# Editing a nanobody against a DUF2169 domain-containing protein

Target, a bacterial DUF2169 domain-containing protein: MKITLTPVYMDAPLVLERAGDVLTLNGTAYDFTPLPEGATLPRAAVGCDWLASDVARVDGALQLTLILPHGGHAPPRTLFPAPVIDPPDGPVPLPPFSTSVPTPATEDDTDGN

Starting nanobody, numbered sequentially along its chain: EVQLVESGGGLVQPGRSLTLSCAASGFTSRDYAMGWYRQAPGKQRELVAAIEGGDTYIADSVKGRFTISRDNAKNSIYLQMNSLRPEDTALYYCALRVYVKSGGGYYSELYWGQGTQVTVSS

All structures and changes in binding here are computational predictions, not measurements.

## Round 1: A33Y

The binder's Ala33, in CDR1, rests against target Leu79 and Phe80. What happens with a much larger tyrosine there?

Prediction: The modelled interaction gets stronger, and this variant becomes the parent for subsequent edits. Tyr33 meets the same residues, while binder Tyr57 gains contact with target Pro76. The ring probably covers the hydrophobic patch more fully than a methyl group can.

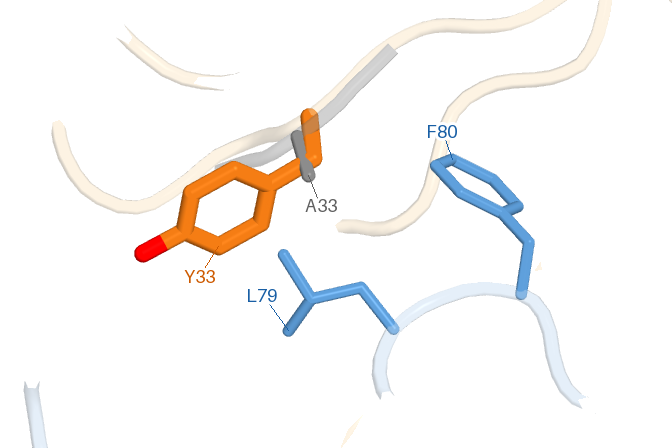
A33Y beside target Leu79 and Phe80, with the old side chain gray, the new one orange and target residues blue. Dashes in these pictures mark polar contacts in a single prediction; the description keeps to bonds found in a majority of the models.

## Round 2: Y99F

In CDR3, binder Tyr99 contacts target Pro7, Val8, Tyr9, His70 and Leu79, and hydrogen-bonds to His70. What does removing its hydroxyl do?

Prediction: Predicted affinity is far lower, so the parent stays. The variant cannot be placed on the target with confidence, which leaves loss of the hydrogen bond as only a plausible cause.

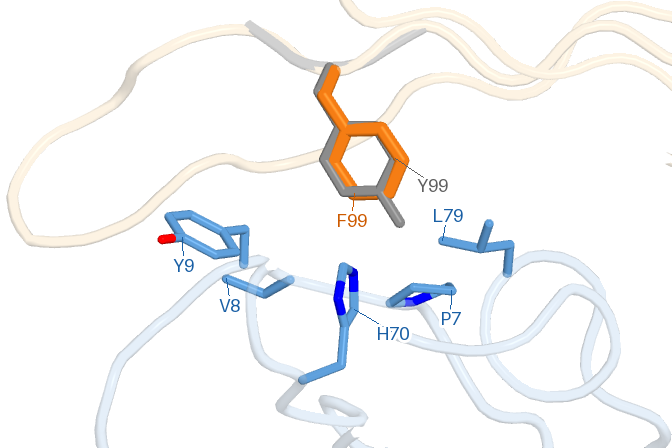
Y99F overlaid on the parent's pose, with target Pro7, Val8, Tyr9, His70 and Leu79.

## Round 3: E52T

Glu52, in the binder's CDR2, lies against target Leu79. How does a shorter, uncharged threonine fare?

Prediction: The edit is predicted to strengthen binding and is kept. Thr52 touches target Pro76 as well as Leu79. Its compact, methyl-bearing side chain likely suits these nonpolar neighbours better than a carboxylate, which is costly to shield from water.

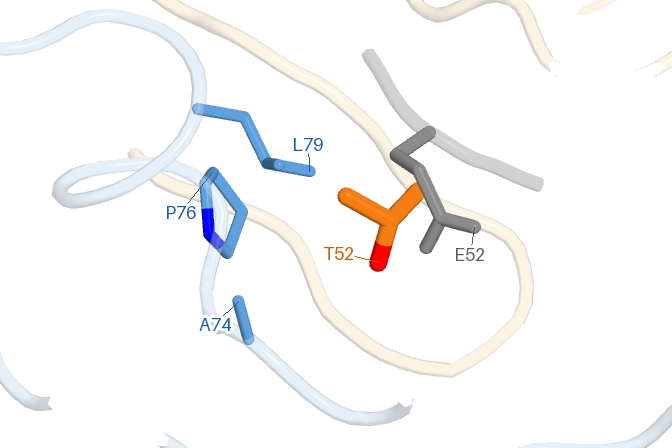
E52T with target Ala74, Pro76 and Leu79.

## Round 4: Y99F

Binder Tyr99 still hydrogen-bonds to target His70 and touches Pro7, Val8, Tyr9 and Leu79. How does phenylalanine do with Thr52 in place?

Prediction: The modelled interaction gets weaker, and tyrosine stays. Phe99 retains contact with Pro7, His70 and Leu79 but loses Val8, Tyr9 and the hydrogen bond. The hydroxyl may help position the ring.

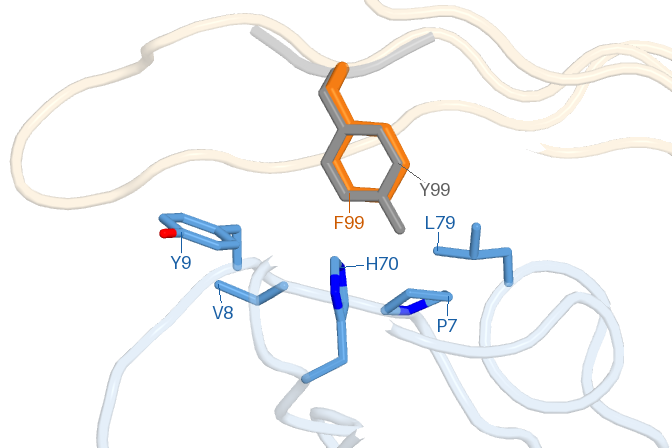
Y99F among target Pro7, Val8, Tyr9, His70 and Leu79.

## Round 5: Y106S

Tyr106, in the binder's CDR3, leans on target Tyr9, and their backbones share a hydrogen bond. What if serine replaces it?

Prediction: Predicted affinity is about the same, and the parent is retained. Ser106 preserves both the contact and the backbone bond, suggesting that the main chain does most of the work here.

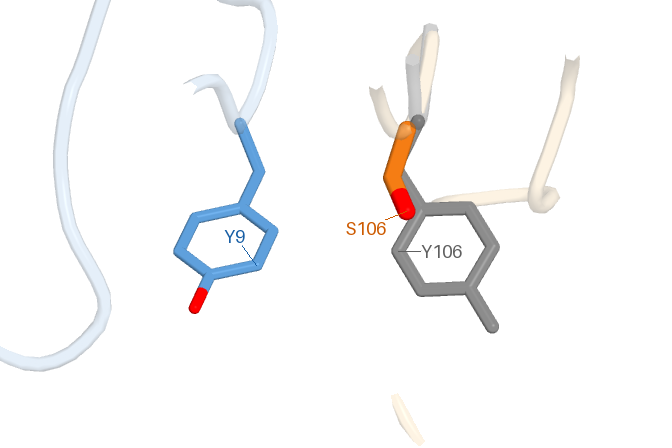
Y106S next to target Tyr9.

## Round 6: G105L

The neighbouring binder residue, Gly105, only grazes target Tyr9. What comes of adding a leucine side chain?

Prediction: Predicted affinity is higher, and Leu105 joins the parent. It brushes target Val8, Tyr9 and Met10. Extra hydrophobic contact or a less flexible loop could help, though such light contacts do not settle the reason.

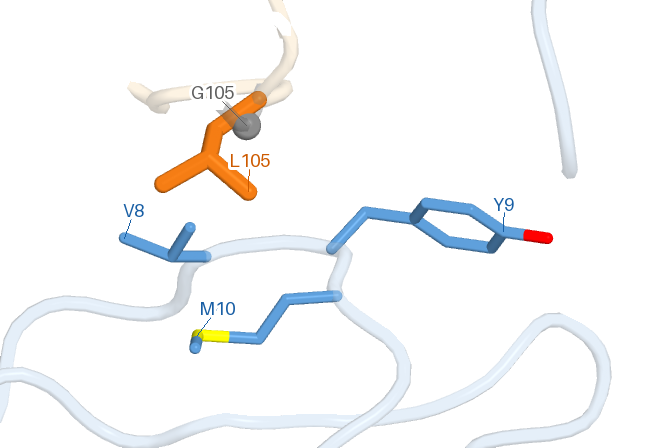
G105L with target Val8, Tyr9 and Met10.

## Round 7: Y99F

Binder Tyr99 remains among target Pro7, Val8, Tyr9 and Leu79, hydrogen-bonded to His70. What does phenylalanine do in a loop that now carries Leu105?

Prediction: It is predicted to weaken binding greatly and is dropped. The ring still meets Pro7, His70 and Leu79, but the hydrogen bond and the Val8 and Tyr9 contacts disappear. Leu105 apparently cannot make up for them.

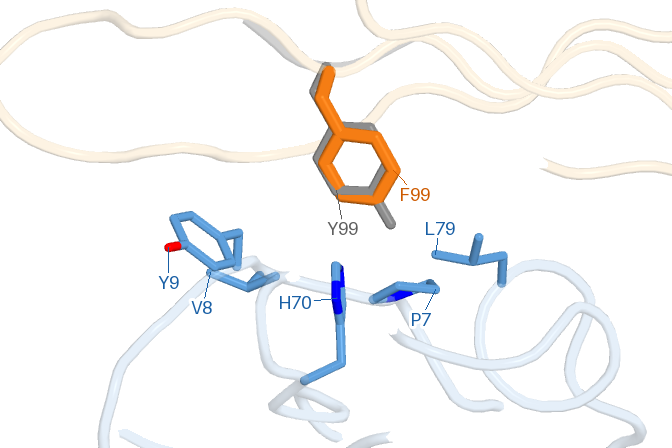
Y99F with target Pro7, Val8, Tyr9, His70 and Leu79.

## Round 8: Y99L

The ring of binder Tyr99 spans target Pro7, Val8, Tyr9, His70 and Leu79. How does leucine, hydrophobic but not aromatic, compare?

Prediction: The modelled interaction gets much weaker, so the parent stands. Leu99 makes only glancing contact with His70, and binder Tyr107 loses its hold on target Val8. Leucine offers no side-chain hydrogen bond and is probably too short to fill the site.

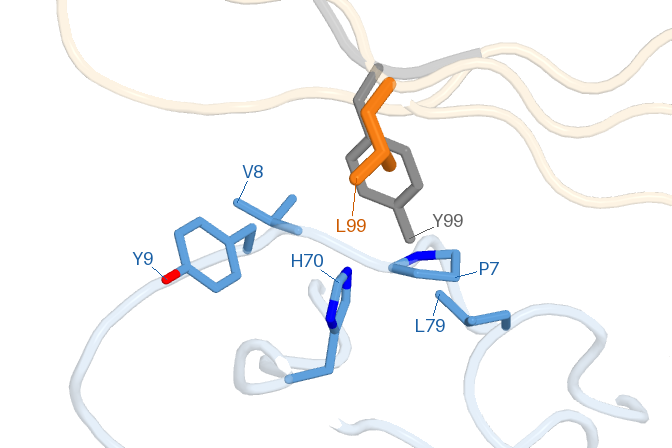
Y99L among target Pro7, Val8, Tyr9, His70 and Leu79.

## Round 9: Y106F

In this parent, binder Tyr106 touches target Tyr9 and Gly112, with its backbone bonded to that of Tyr9. Does its hydroxyl matter?

Prediction: Expected binding is essentially unchanged, and the edit is not adopted. Phe106 loses Gly112 but engages Tyr9 as before. As with serine, the backbone pairing seems to be what counts.

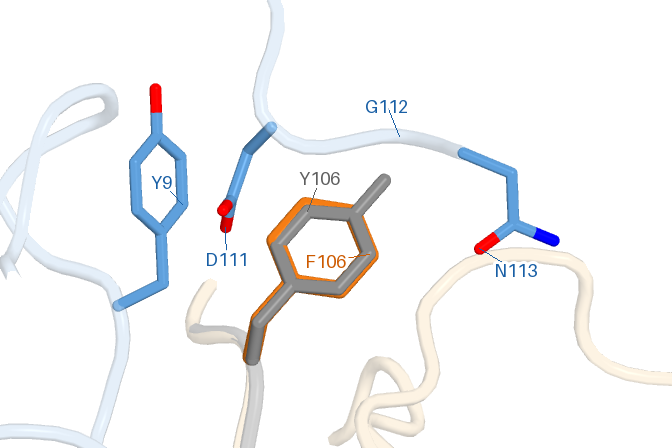
Y106F with target Tyr9, Asp111, Gly112 and Asn113.

## Round 10: T52F

Binder Thr52 sits against target Pro76 and Leu79. How does this nonpolar spot respond to phenylalanine?

Prediction: Predicted affinity is much lower, and Thr52 remains. Phe52 keeps those neighbours and adds target Pro75, while binder Ser108 gains a backbone-to-backbone hydrogen bond with target Pro7. These gains do not explain the result; the ring may be too bulky to fit without strain.

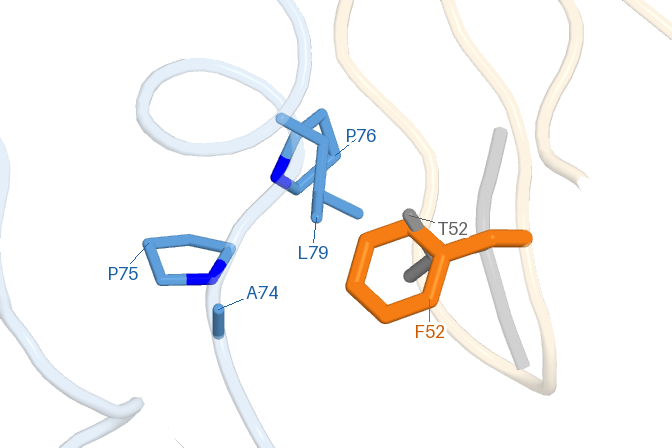
T52F beside target Ala74, Pro75, Pro76 and Leu79.

## Round 11: D31F+G54D

Binder Asp31, in CDR1, touches target Asp111 and hydrogen-bonds to its backbone. Gly54, in CDR2, has no consistent target contact. What follows when they become phenylalanine and aspartate, respectively?

Prediction: Together the edits are predicted to strengthen binding, and both are carried forward. Phe31 lies against target Tyr9, Asp54 finds no steady partner, and binder Tyr99 loses contact with target Leu79. Trading neighbouring negative charges for aromatic packing may help, but neither edit is tested alone.

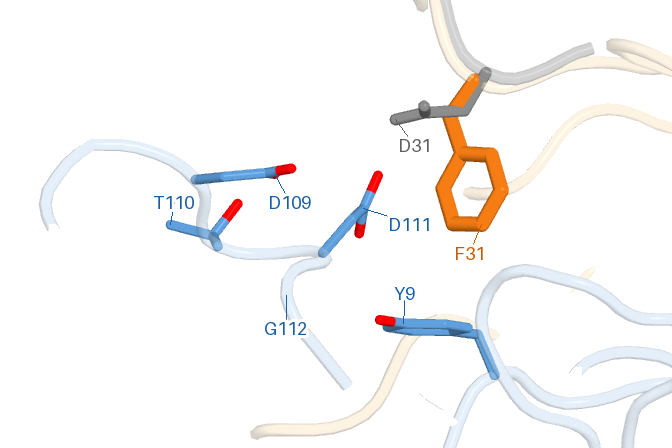
D31F with target Tyr9, Asp109, Thr110, Asp111 and Gly112.

## Round 12: T56W

Thr56, in the binder's CDR2, just skims target Pro76. What does a large tryptophan do here?

Prediction: The modelled interaction holds roughly level, so the parent keeps threonine. Trp56 also only skims Pro76, suggesting that most of the added bulk lies outside the interface.

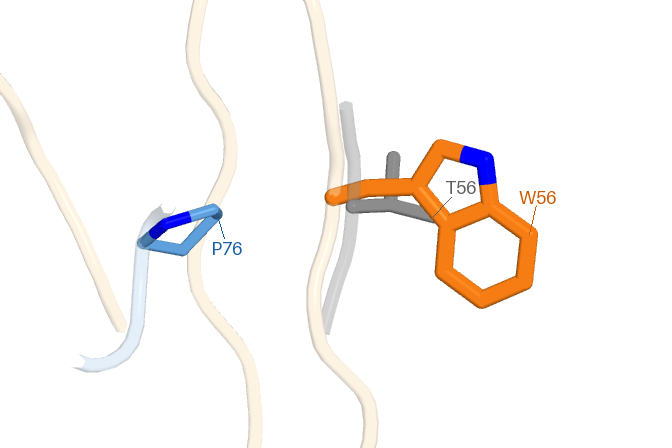
T56W near target Pro76.

## Round 13: Y33N

Binder Tyr33 covers target Leu79 and Phe80. What is the effect of a smaller, polar asparagine?

Prediction: Binding is predicted to weaken sharply, and the edit is discarded. Asn33 reaches Phe80 but no longer Leu79. An amide is probably a poor substitute for a broad ring on this hydrophobic surface.

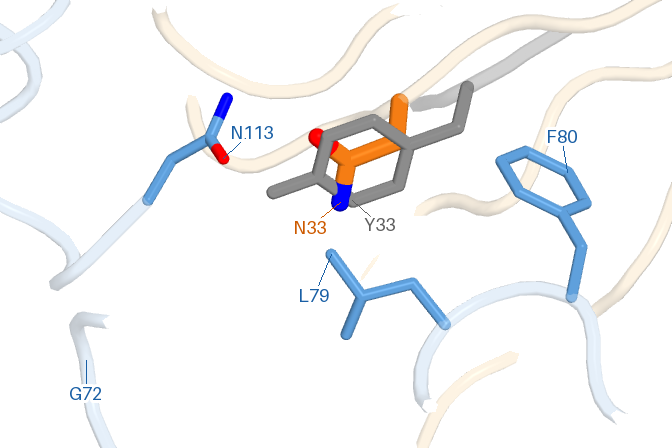
Y33N with target Gly72, Leu79, Phe80 and Asn113.

## Round 14: Y33S+Y106R

Binder Tyr33 rests on target Leu79 and Phe80, while binder Tyr106 touches target Tyr9 and pairs with its backbone. How do serine and arginine fare in their places?

Prediction: Predicted affinity is far lower, and neither edit is kept. Both positions retain their partners; binder Arg97 gains packing against target Leu79, and binder Tyr57 loses target Arg77. Earlier single edits point to the missing ring at position 33, although arginine may also contribute.

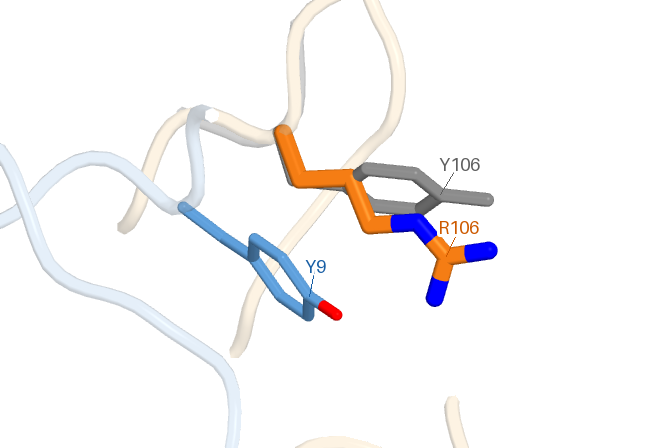
Y106R next to target Tyr9.

## Round 15: Y99F

Binder Tyr99 now contacts target Pro7, Val8, Tyr9 and His70, still hydrogen-bonding to the histidine. What does removing the hydroxyl do with Phe31 and Asp54 present?

Prediction: The edit is predicted to weaken binding and is set aside. Phe99 touches target Pro7, Val8, His70 and Leu79, but loses Tyr9 and the hydrogen bond. The recurring penalty across parents suggests a specific role for the hydroxyl.

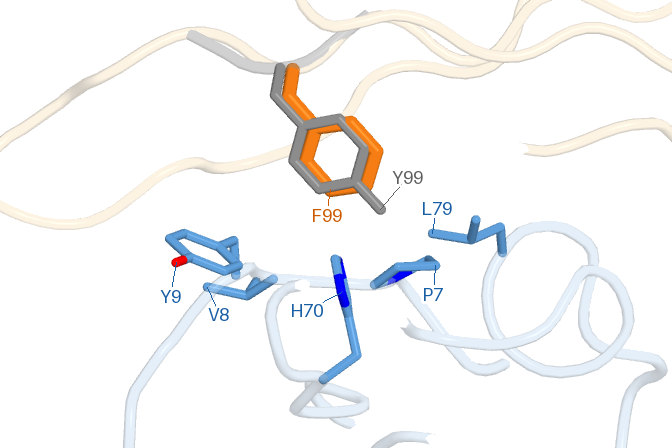
Y99F beside target Pro7, Val8, Tyr9, His70 and Leu79.

## Round 16: Y33A+Y107R

Binder Tyr33 contacts target Leu79 and Phe80, and Tyr107 in CDR3 contacts target Val8. What if the first returns to alanine and the second becomes arginine?

Prediction: The modelled interaction gets weaker, so both tyrosines stay. Ala33 keeps the same neighbours, Arg107 only brushes target Pro7, Val8 and Ile67, and binder Arg97 gains packing against Leu79. Undoing A33Y probably accounts for some of the loss; the share due to Y107R is unknown.

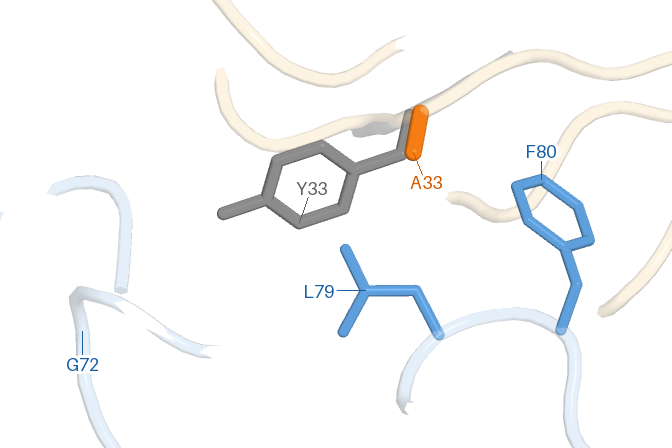
Y33A with target Gly72, Leu79 and Phe80.

## Round 17: L105M

Binder Leu105 now nestles against target Val8 and Met10. How does the more flexible methionine compare?

Prediction: Predicted affinity hardly changes, and leucine is retained. Met105 meets the same residues, so either hydrophobic side chain appears to serve.

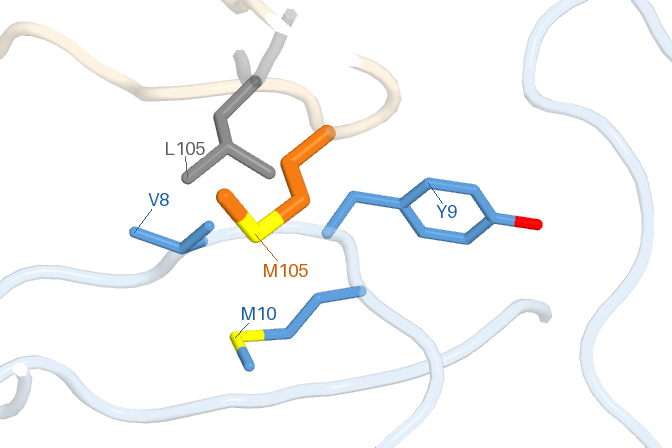
L105M with target Val8, Tyr9 and Met10.

## The resulting design: D31F+A33Y+E52T+G54D+G105L

The best design has far higher predicted affinity than the starting nanobody, and its interface is modelled with confidence.

Its sequence: EVQLVESGGGLVQPGRSLTLSCAASGFTSRFYYMGWYRQAPGKQRELVAAITGDDTYIADSVKGRFTISRDNAKNSIYLQMNSLRPEDTALYYCALRVYVKSGGLYYSELYWGQGTQVTVSS

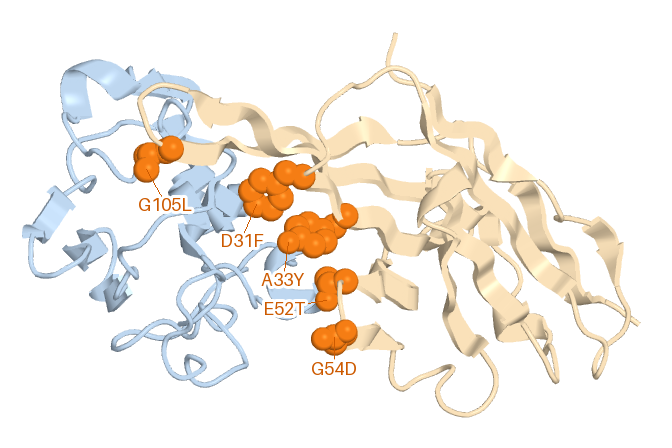
The whole complex, with the target pale blue, the binder pale orange and side chains that differ from the start as orange spheres.

## What this target wants from a binder

The predictions favor a binder that covers two areas. One is the hydrophobic surface around target Pro76, Leu79 and Phe80. Binder Tyr33, Tyr37, Leu47, Ala50, Arg97 and Leu110 surround Phe80, and Arg97 also hydrogen-bonds to the Leu79 backbone. Of the residues tried, a broad tyrosine ring does best at binder position 33, and a compact, uncharged threonine at 52.

The other area runs from target Pro7 to Met10 and includes His70. Here the predictions favor tyrosine at binder position 99, supplying both a ring and a hydrogen bond to His70, and a hydrophobic leucine or methionine at 105. Binder residues 106 and 108 hydrogen-bond to the target's backbone, with serine or phenylalanine serving about as well as tyrosine at 106. Binder Phe31 adds aromatic contact with target Tyr9, though its predicted benefit is seen only together with Asp54.

In the binder, the predictions argue against removing the hydroxyl or ring of Tyr99, putting small residues at 33, or placing glutamate or bulky phenylalanine at 52. Enlarging the peripheral position 56 to tryptophan brings no expected gain.